# Substitutions in a minibinder against an Escherichia coli GGDEF domain-containing protein

The target is a GGDEF domain-containing protein from Escherichia coli: MTGAYSRKSFDDSIKDIIGTGDSYLCFFDVDRFKFVNDNFGHLFGDEVLIYVVHYLKDKMNGFNFRIYRFGGDEFAIIYSGELCDLIRILKGLTDFEVGGLRCSCSFGVAAEKECTTAEALKLLADNRLYFSKIMVAHKSHGNNEWFFIDIERT

The starting minibinder is: MSESELRLQKEIFARVLREPVRFFLEEGYEELKELLEKIKKMSASEISENPEELLEEFFEIIEKSEEEQ

Structure prediction before any mutation:
């Protein structure tokens, strides 16, 4: 359906990025995806997921990356390169449109150099995603970019 | 889950909770300084047990600051 790699492939790949110096883990999902499915149907929800993966493959063409899907709307990216390029590309998913519906994704990004183990790296990205989703749910600050700030300053 | 894994989870959660507070403080939300200092004094277990109270305080400060602009 989306052409993303599996959860098992992710588990194998993540072990090798600690110590590389230029790699990043991004966890992301589609905001209010249950609401999208419940109100617009399962086929439309699939169109949103397809849009997201096609967008990323198009914009990240020529970059060193892989996209993984864990199930439903939960995804990961393992990326090696310049952080500014990753962030610029991800910003295109903080506000987008599919079939007339405004959509967004939330992200949690962690640099491998912030962590000494793959477990800590995954927890860092996962918790950043969790707080990004809380910010999106709050009326005052949807699509906030705060999850990138500490990575850029280190 | 081992005790060391649970400790790591709580420590990472507490670390990440401070990130939005610090970000908005640097964006000029000066009233967040006291909240950040409060959170820095809390243990990872204290933060993990009732994060909703801390988040409510965070959003109240932000909303008040934006209304004054």
């Amino acid at each position: 359906m989306t052409g993303a790699y599996s959860r098992k492939s992710f588990d194998d790949s993540i072990k090798d990025i600690i110590g590389t110096g230029d790699s990043y883990l991004c966890f992301f999902d589609v905001d209010r995806f249950k609401f999208v499915n419940d109100n617009f149907g399962h086929l439309f929800g699939d169109e949103v997921l397809i849009y997201v993966v096609h967008y990323l493959k198009d914009k990240m063409n020529g970059f060193n990356f892989r996209i993984y899907r864990f199930g439903g709307d939960e995804f990961a990216i393992i990326y090696s390169g310049e952080l500014c390029d990753l962030i610029r590309i991800l910003k295109g998913l903080t506000d987008f449109e599919v079939g007339g519906l405004r959509c967004s994704c939330s992200f949690g990004v962690a640099a491998e150099k912030e962590c000494t183990t793959a477990e800590a790296l995954k927890l860092l990205a996962d918790n950043r995603l969790y707080f990004s989703k809380i910010m999106v749910a709050h009326k005052s600050h949807g699509n906030n970019e705060w999850f990138f700030i500490d990575i850029e300053r280190t | 889950m081992s005790e060391s894994e649970l400790r790591l989870q709580k420590e990472i959660f507490a670390r990440v909770l401070r990130e939005p507070v610090r970000f908005f403080l640097e964006e000029g939300y000066e009233e967040l300084k006291e909240l950040l200092e409060k959170i820095k004094k809390m243990s990872a277990s204290e933060i993990s047990e009732n994060p909703e109270e801390l988040l409510e305080e965070f959003f109240e400060i932000i909303e008040k600051s934006e209304e004054e602009q």

Every structure and effect on binding here is computed, a presumably reasonable guess and not a measurement.

## L8S+R22K+E26L

Might L8S+R22K+E26L make this a weaker binder? Yes, far weaker, by prediction. In the starting design, our incumbent, helix 1 rests L8 against target A120 and L123, while R22 and E26 form salt bridges with target D150 and R153. The variant cannot be placed reliably. Lost hydrophobic contact and lost charge pairing are both plausible causes.

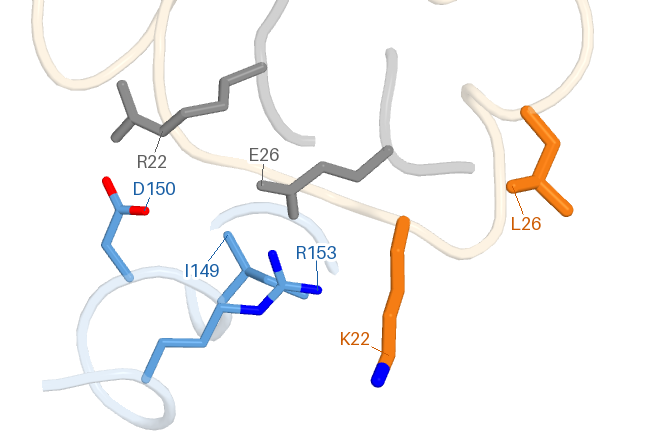
E26L and R22K overlaid on the incumbent's pose near target I149, D150 and R153, with old side chains gray, new ones orange and target residues blue. Each close-up shows one of several predicted models, with close polar atoms joined by dashes; some don't hold up in repeat predictions, and the text doesn't count them.

## Q9M+F24T+I62Q

Is Q9M+F24T+I62Q something we would regret ordering? Probably; predicted binding gets far worse. Binder Q9 lies against target L123 and binder F24 against target M135, while I62, on binder helix 4, has no lasting target contact. The variant finds no convincing position, perhaps for want of the aromatic ring, though any of the substitutions could contribute.

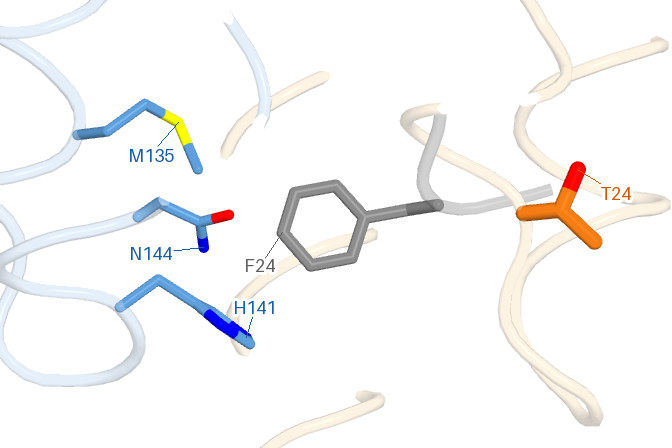
F24T overlaid on the incumbent's pose, with target M135, H141 and N144.

## Y29L

What happens when the binder carries Y29L? Predicted binding stays about level. Neither tyrosine nor leucine at this loop position holds on to the target, which probably explains the indifference. The incumbent keeps Y29.

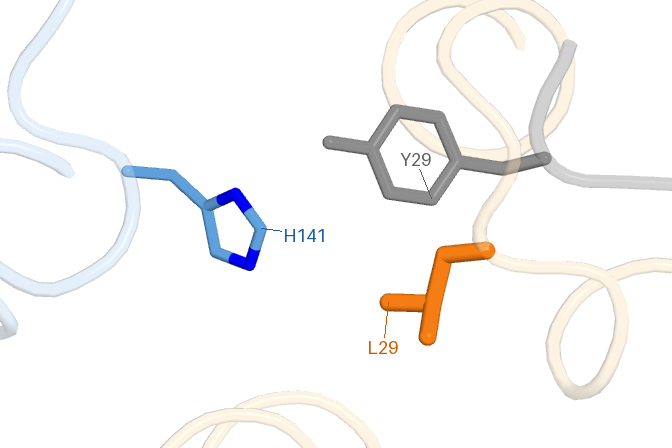
Y29L, with target H141.

## E19Q+R22N+F24H

Does E19Q+R22N+F24H help or harm? It harms predicted binding greatly, leaving the placement uncertain. Neutral amides cannot reproduce the salt bridges from binder E19 and R22 to target R128 and D150, and histidine is a more polar partner for target M135. We cannot separate these effects.

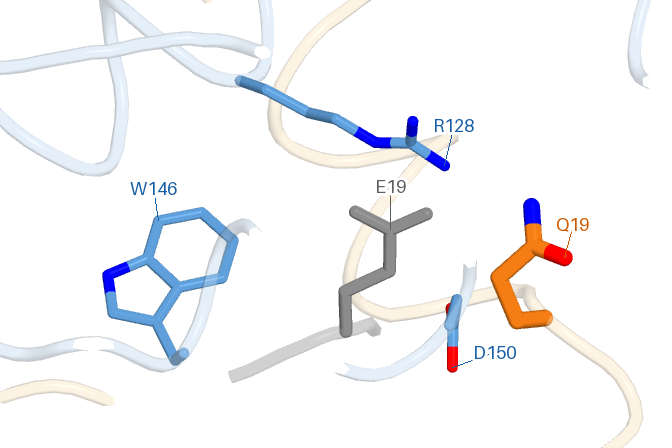
E19Q overlaid on the incumbent's pose, with target R128, W146 and D150.

## F24S+E66L

Would F24S+E66L weaken the binder? Yes, it is modelled as far weaker, with no dependable arrangement on the target. Binder E66, on helix 4, only grazes target S140 and H141, so suspicion falls more on removing the ring that meets target M135.

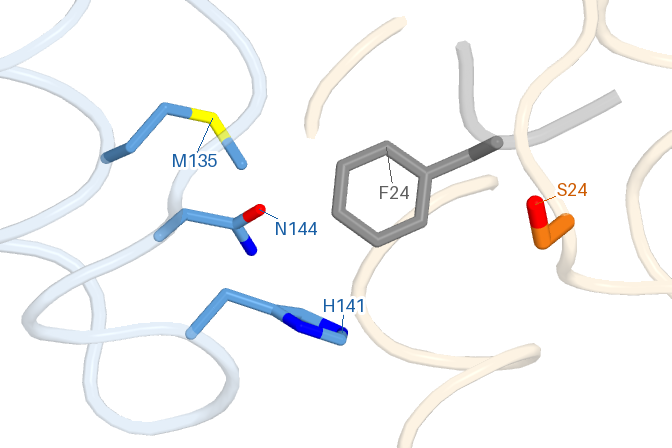
F24S overlaid on the incumbent's pose, with target M135, H141 and N144.

## L55A

Would we regret ordering L55A? Not really; expected binding is about unchanged. On helix 4, alanine still reaches target F131, as leucine does, and binder P20 now meets that ring too. A long side chain seems dispensable here, but the incumbent stays.

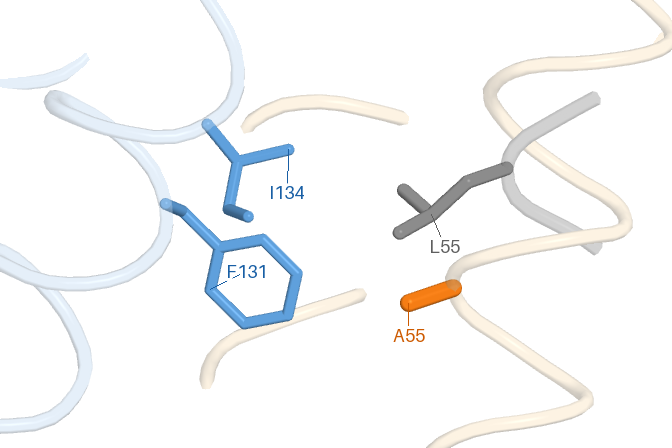
L55A, with target F131 and I134.

## E19D+R22K

What becomes of binding with E19D+R22K? It is predicted to deteriorate sharply, and no trustworthy complex emerges. The charges are preserved, but aspartate is shorter than glutamate and lysine lacks arginine's broad guanidinium group. Pairing with target R128 or D150 may therefore depend on reach and geometry.

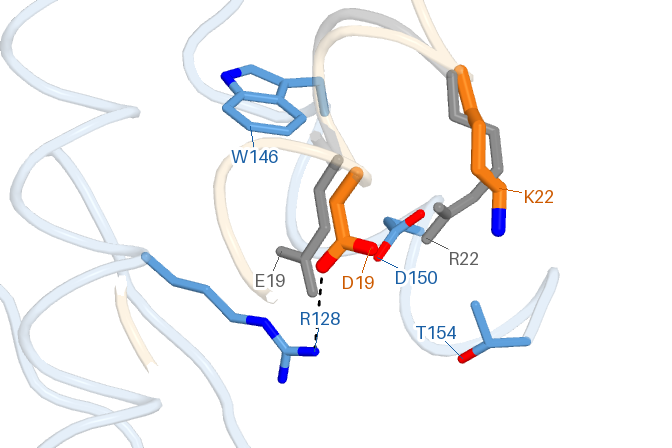
E19D and R22K, with target R128, W146, D150 and T154.

## L8N+F24T+E63T

Plainly, does L8N+F24T+E63T help or harm? It harms computed binding severely, and the binder's position becomes unclear. Polar residues replace the hydrophobic partners of target A120, L123 and M135, and threonine replaces the glutamate that hydrogen-bonds to target H138. Any of these could matter.

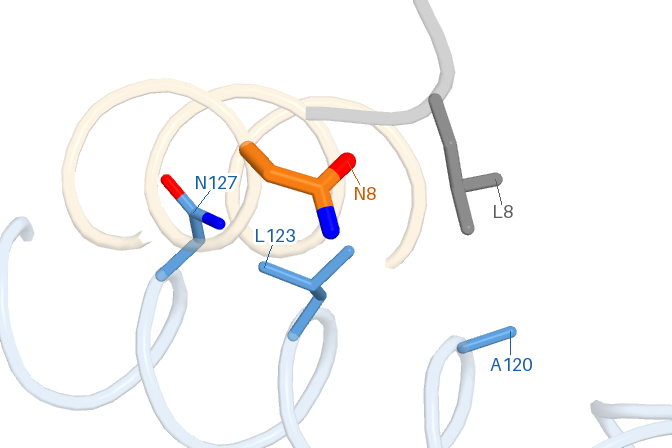
L8N overlaid on the incumbent's pose, with target A120, L123 and N127.

## L8N

Does L8N alone make a weaker binder? Yes, in the prediction, though less drastically than the previous variant. Leucine nestles against target A120 and L123, whereas asparagine merely brushes A120. Binder I12 picks up contact with A120, apparently without making up the loss. This patch seems to prefer a hydrophobic partner, and L8 stays.

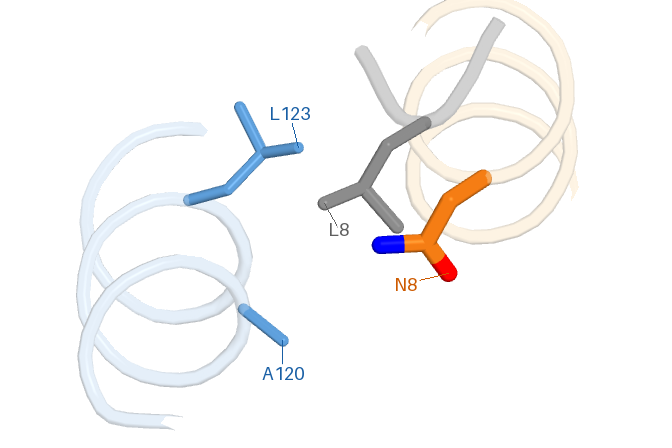
L8N, with target A120 and L123.

## E26S+F59H+E63L

Is E26S+F59H+E63L an order we would regret? Probably; modelled binding is far worse, with no settled placement. Binder F59 sits against target I134, M135 and H138, a largely nonpolar surface that histidine may suit poorly. The glutamates that engage target R153 and H138 also disappear, so the cause remains open.

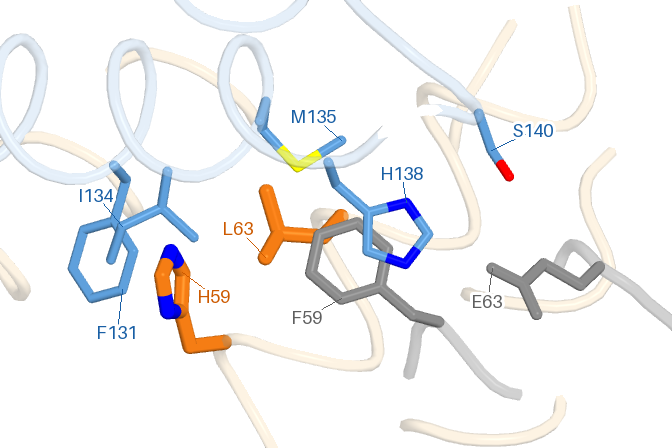
F59H and E63L overlaid on the incumbent's pose, with target F131, I134, M135, H138 and S140.

## F13W

What happens to binding with F13W? It is expected to deteriorate. On helix 1, phenylalanine contacts target N127, Y130 and F131; tryptophan keeps the aromatic neighbours but loses N127. The larger ring may fit less snugly. The starting design remains the incumbent.

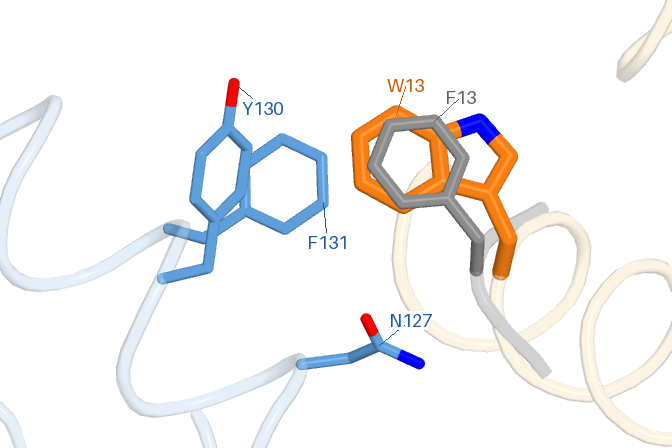
F13W, with target N127, Y130 and F131.

## P20V

Does P20V help or harm? It helps predicted binding greatly. The incumbent's proline makes no sustained target contact, while valine presses against target F131 and W146. It plausibly fills a hydrophobic gap, and it also restores a backbone amide hydrogen, which may steady helix 1. This variant becomes the incumbent.

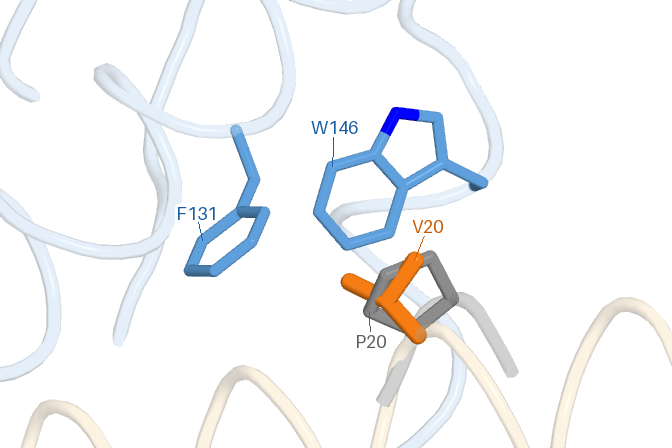
P20V, with target F131 and W146.

## L55I+F59L+E66D

Might L55I+F59L+E66D weaken the binder? No, it is predicted to be stronger, in fact. Isoleucine at binder position 55 keeps target F131 and I134 and adds Y130. Binder L59 retains target I134, M135 and H138, so an aromatic ring seems unnecessary there. Binder position 66 trades contact with target S140 for a hydrogen bond to H141. No substitution can be credited alone, and all pass into the new incumbent.

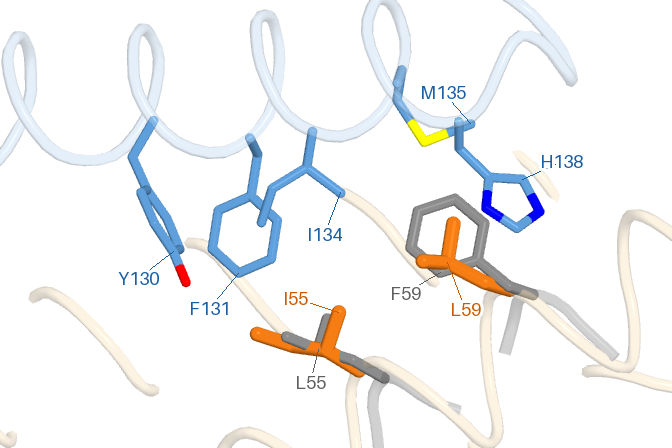
F59L and L55I, with target Y130, F131, I134, M135 and H138.

## R15W+E63D

Would we be sorry to order R15W+E63D? No, computed binding improves. Binder R15 forms a salt bridge with target E114 and touches L124, but sits near the target's positive R128. Tryptophan lies against E114 and L124 without that repulsion. Meanwhile, binder D63 hydrogen-bonds to target H138, which the incumbent's E63 only skims.

Nearby, binder E19, V20 and F23 gain contact with target F148, while E19 leaves the like-charged target D150 and V20 leaves target W146. Charge relief, repacking or the hydrogen bond could explain the gain. The pair is carried forward.

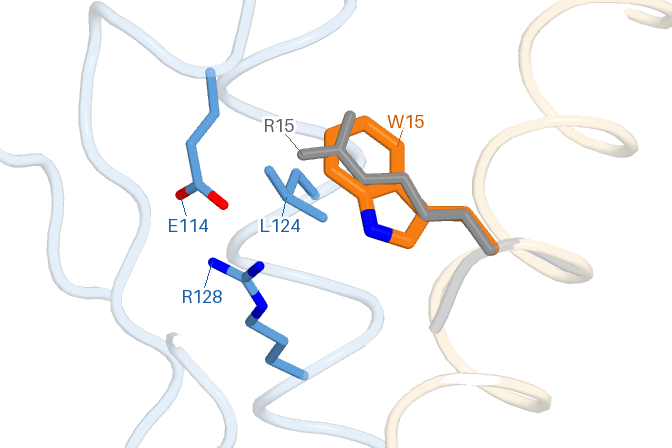
R15W, with target E114, L124 and R128.

## I12L+D66E

How does binding fare with I12L+D66E? It falls steeply in the prediction, and the variant has no reliable position. In the incumbent, I12 fits among target L123, L124 and N127, and D66 now forms a salt bridge with target K139. The contacts do not explain so large a loss from such mild changes, though branching or reach may matter.

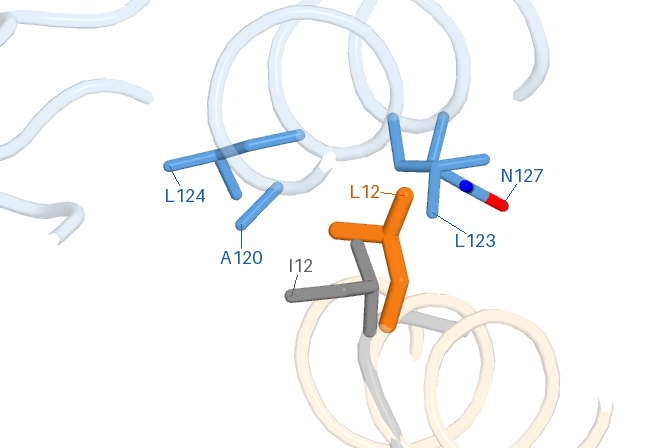
I12L overlaid on the incumbent's pose, with target A120, L123, L124 and N127.

## F13A+E19L

Is F13A+E19L a help or a harm? A large harm to expected binding, with the complex left unresolved. Alanine removes the ring that meets target F131, and leucine replaces a glutamate that pairs with target R128 and touches F148. Either loss might outweigh removing that glutamate's repulsion with target E114.

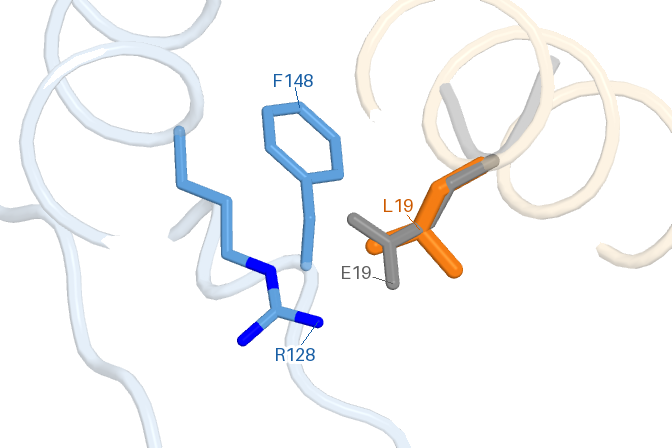
E19L overlaid on the incumbent's pose, with target R128 and F148.

## V16Q

Does V16Q give a weaker binder? Yes, far weaker as modelled, with no credible placement. Valine, on helix 1, is tucked against target N127, R128 and F131. Glutamine is probably too long and polar for that space, and the incumbent stands.

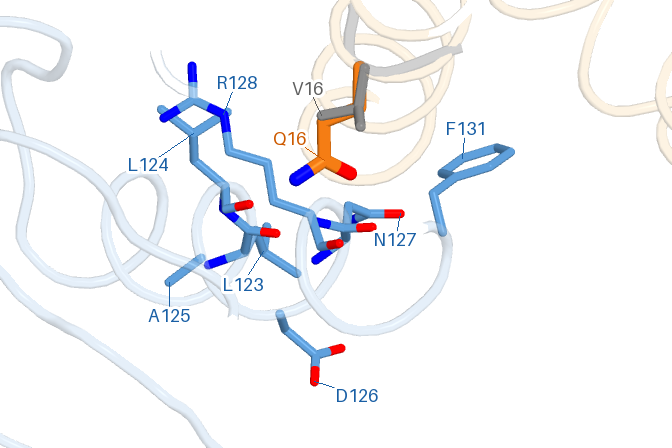
V16Q overlaid on the incumbent's pose, with target L123 through R128 and F131.

## P20V+L55I+F59L+E66D+R15W+E63D

The best design overall carries these substitutions and is predicted to bind far better than the start, in a confidently modelled complex: MSESELRLQKEIFAWVLREVVRFFLEEGYEELKELLEKIKKMSASEISENPEELIEEFLEIIDKSDEEQ

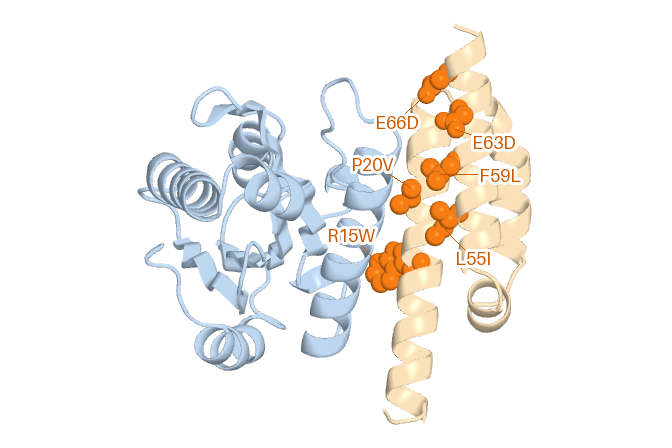
The whole final complex, with the target pale blue, the binder pale orange and side chains that differ from the start as orange spheres.

What, then, does this target want? The predictions favor a hydrophobic face on binder helix 1: L8 and I12 around target L123, then F13, V16, L17 and V20 around target F131, and F23 and F24 against target W146 and F148. Valine in place of proline at binder position 20 is the only gain traced to a single substitution. On binder helix 4, nonpolar I55, F58 and L59 cover the patch around target I134 and M135.

Alongside these, the favored design sets acidic E19, D63 and D66 opposite target R128, H138 and K139 respectively, and W15 against target E114 and L124, though the evidence for these comes only from combined substitutions.

The predictions disfavor polar amides at binder positions 8 and 16, and tryptophan at 13. Every variant that replaces binder E19, R22, F24 or E26 also fares badly, although none is tested alone. Even swaps that preserve charge or size deserve caution at this interface.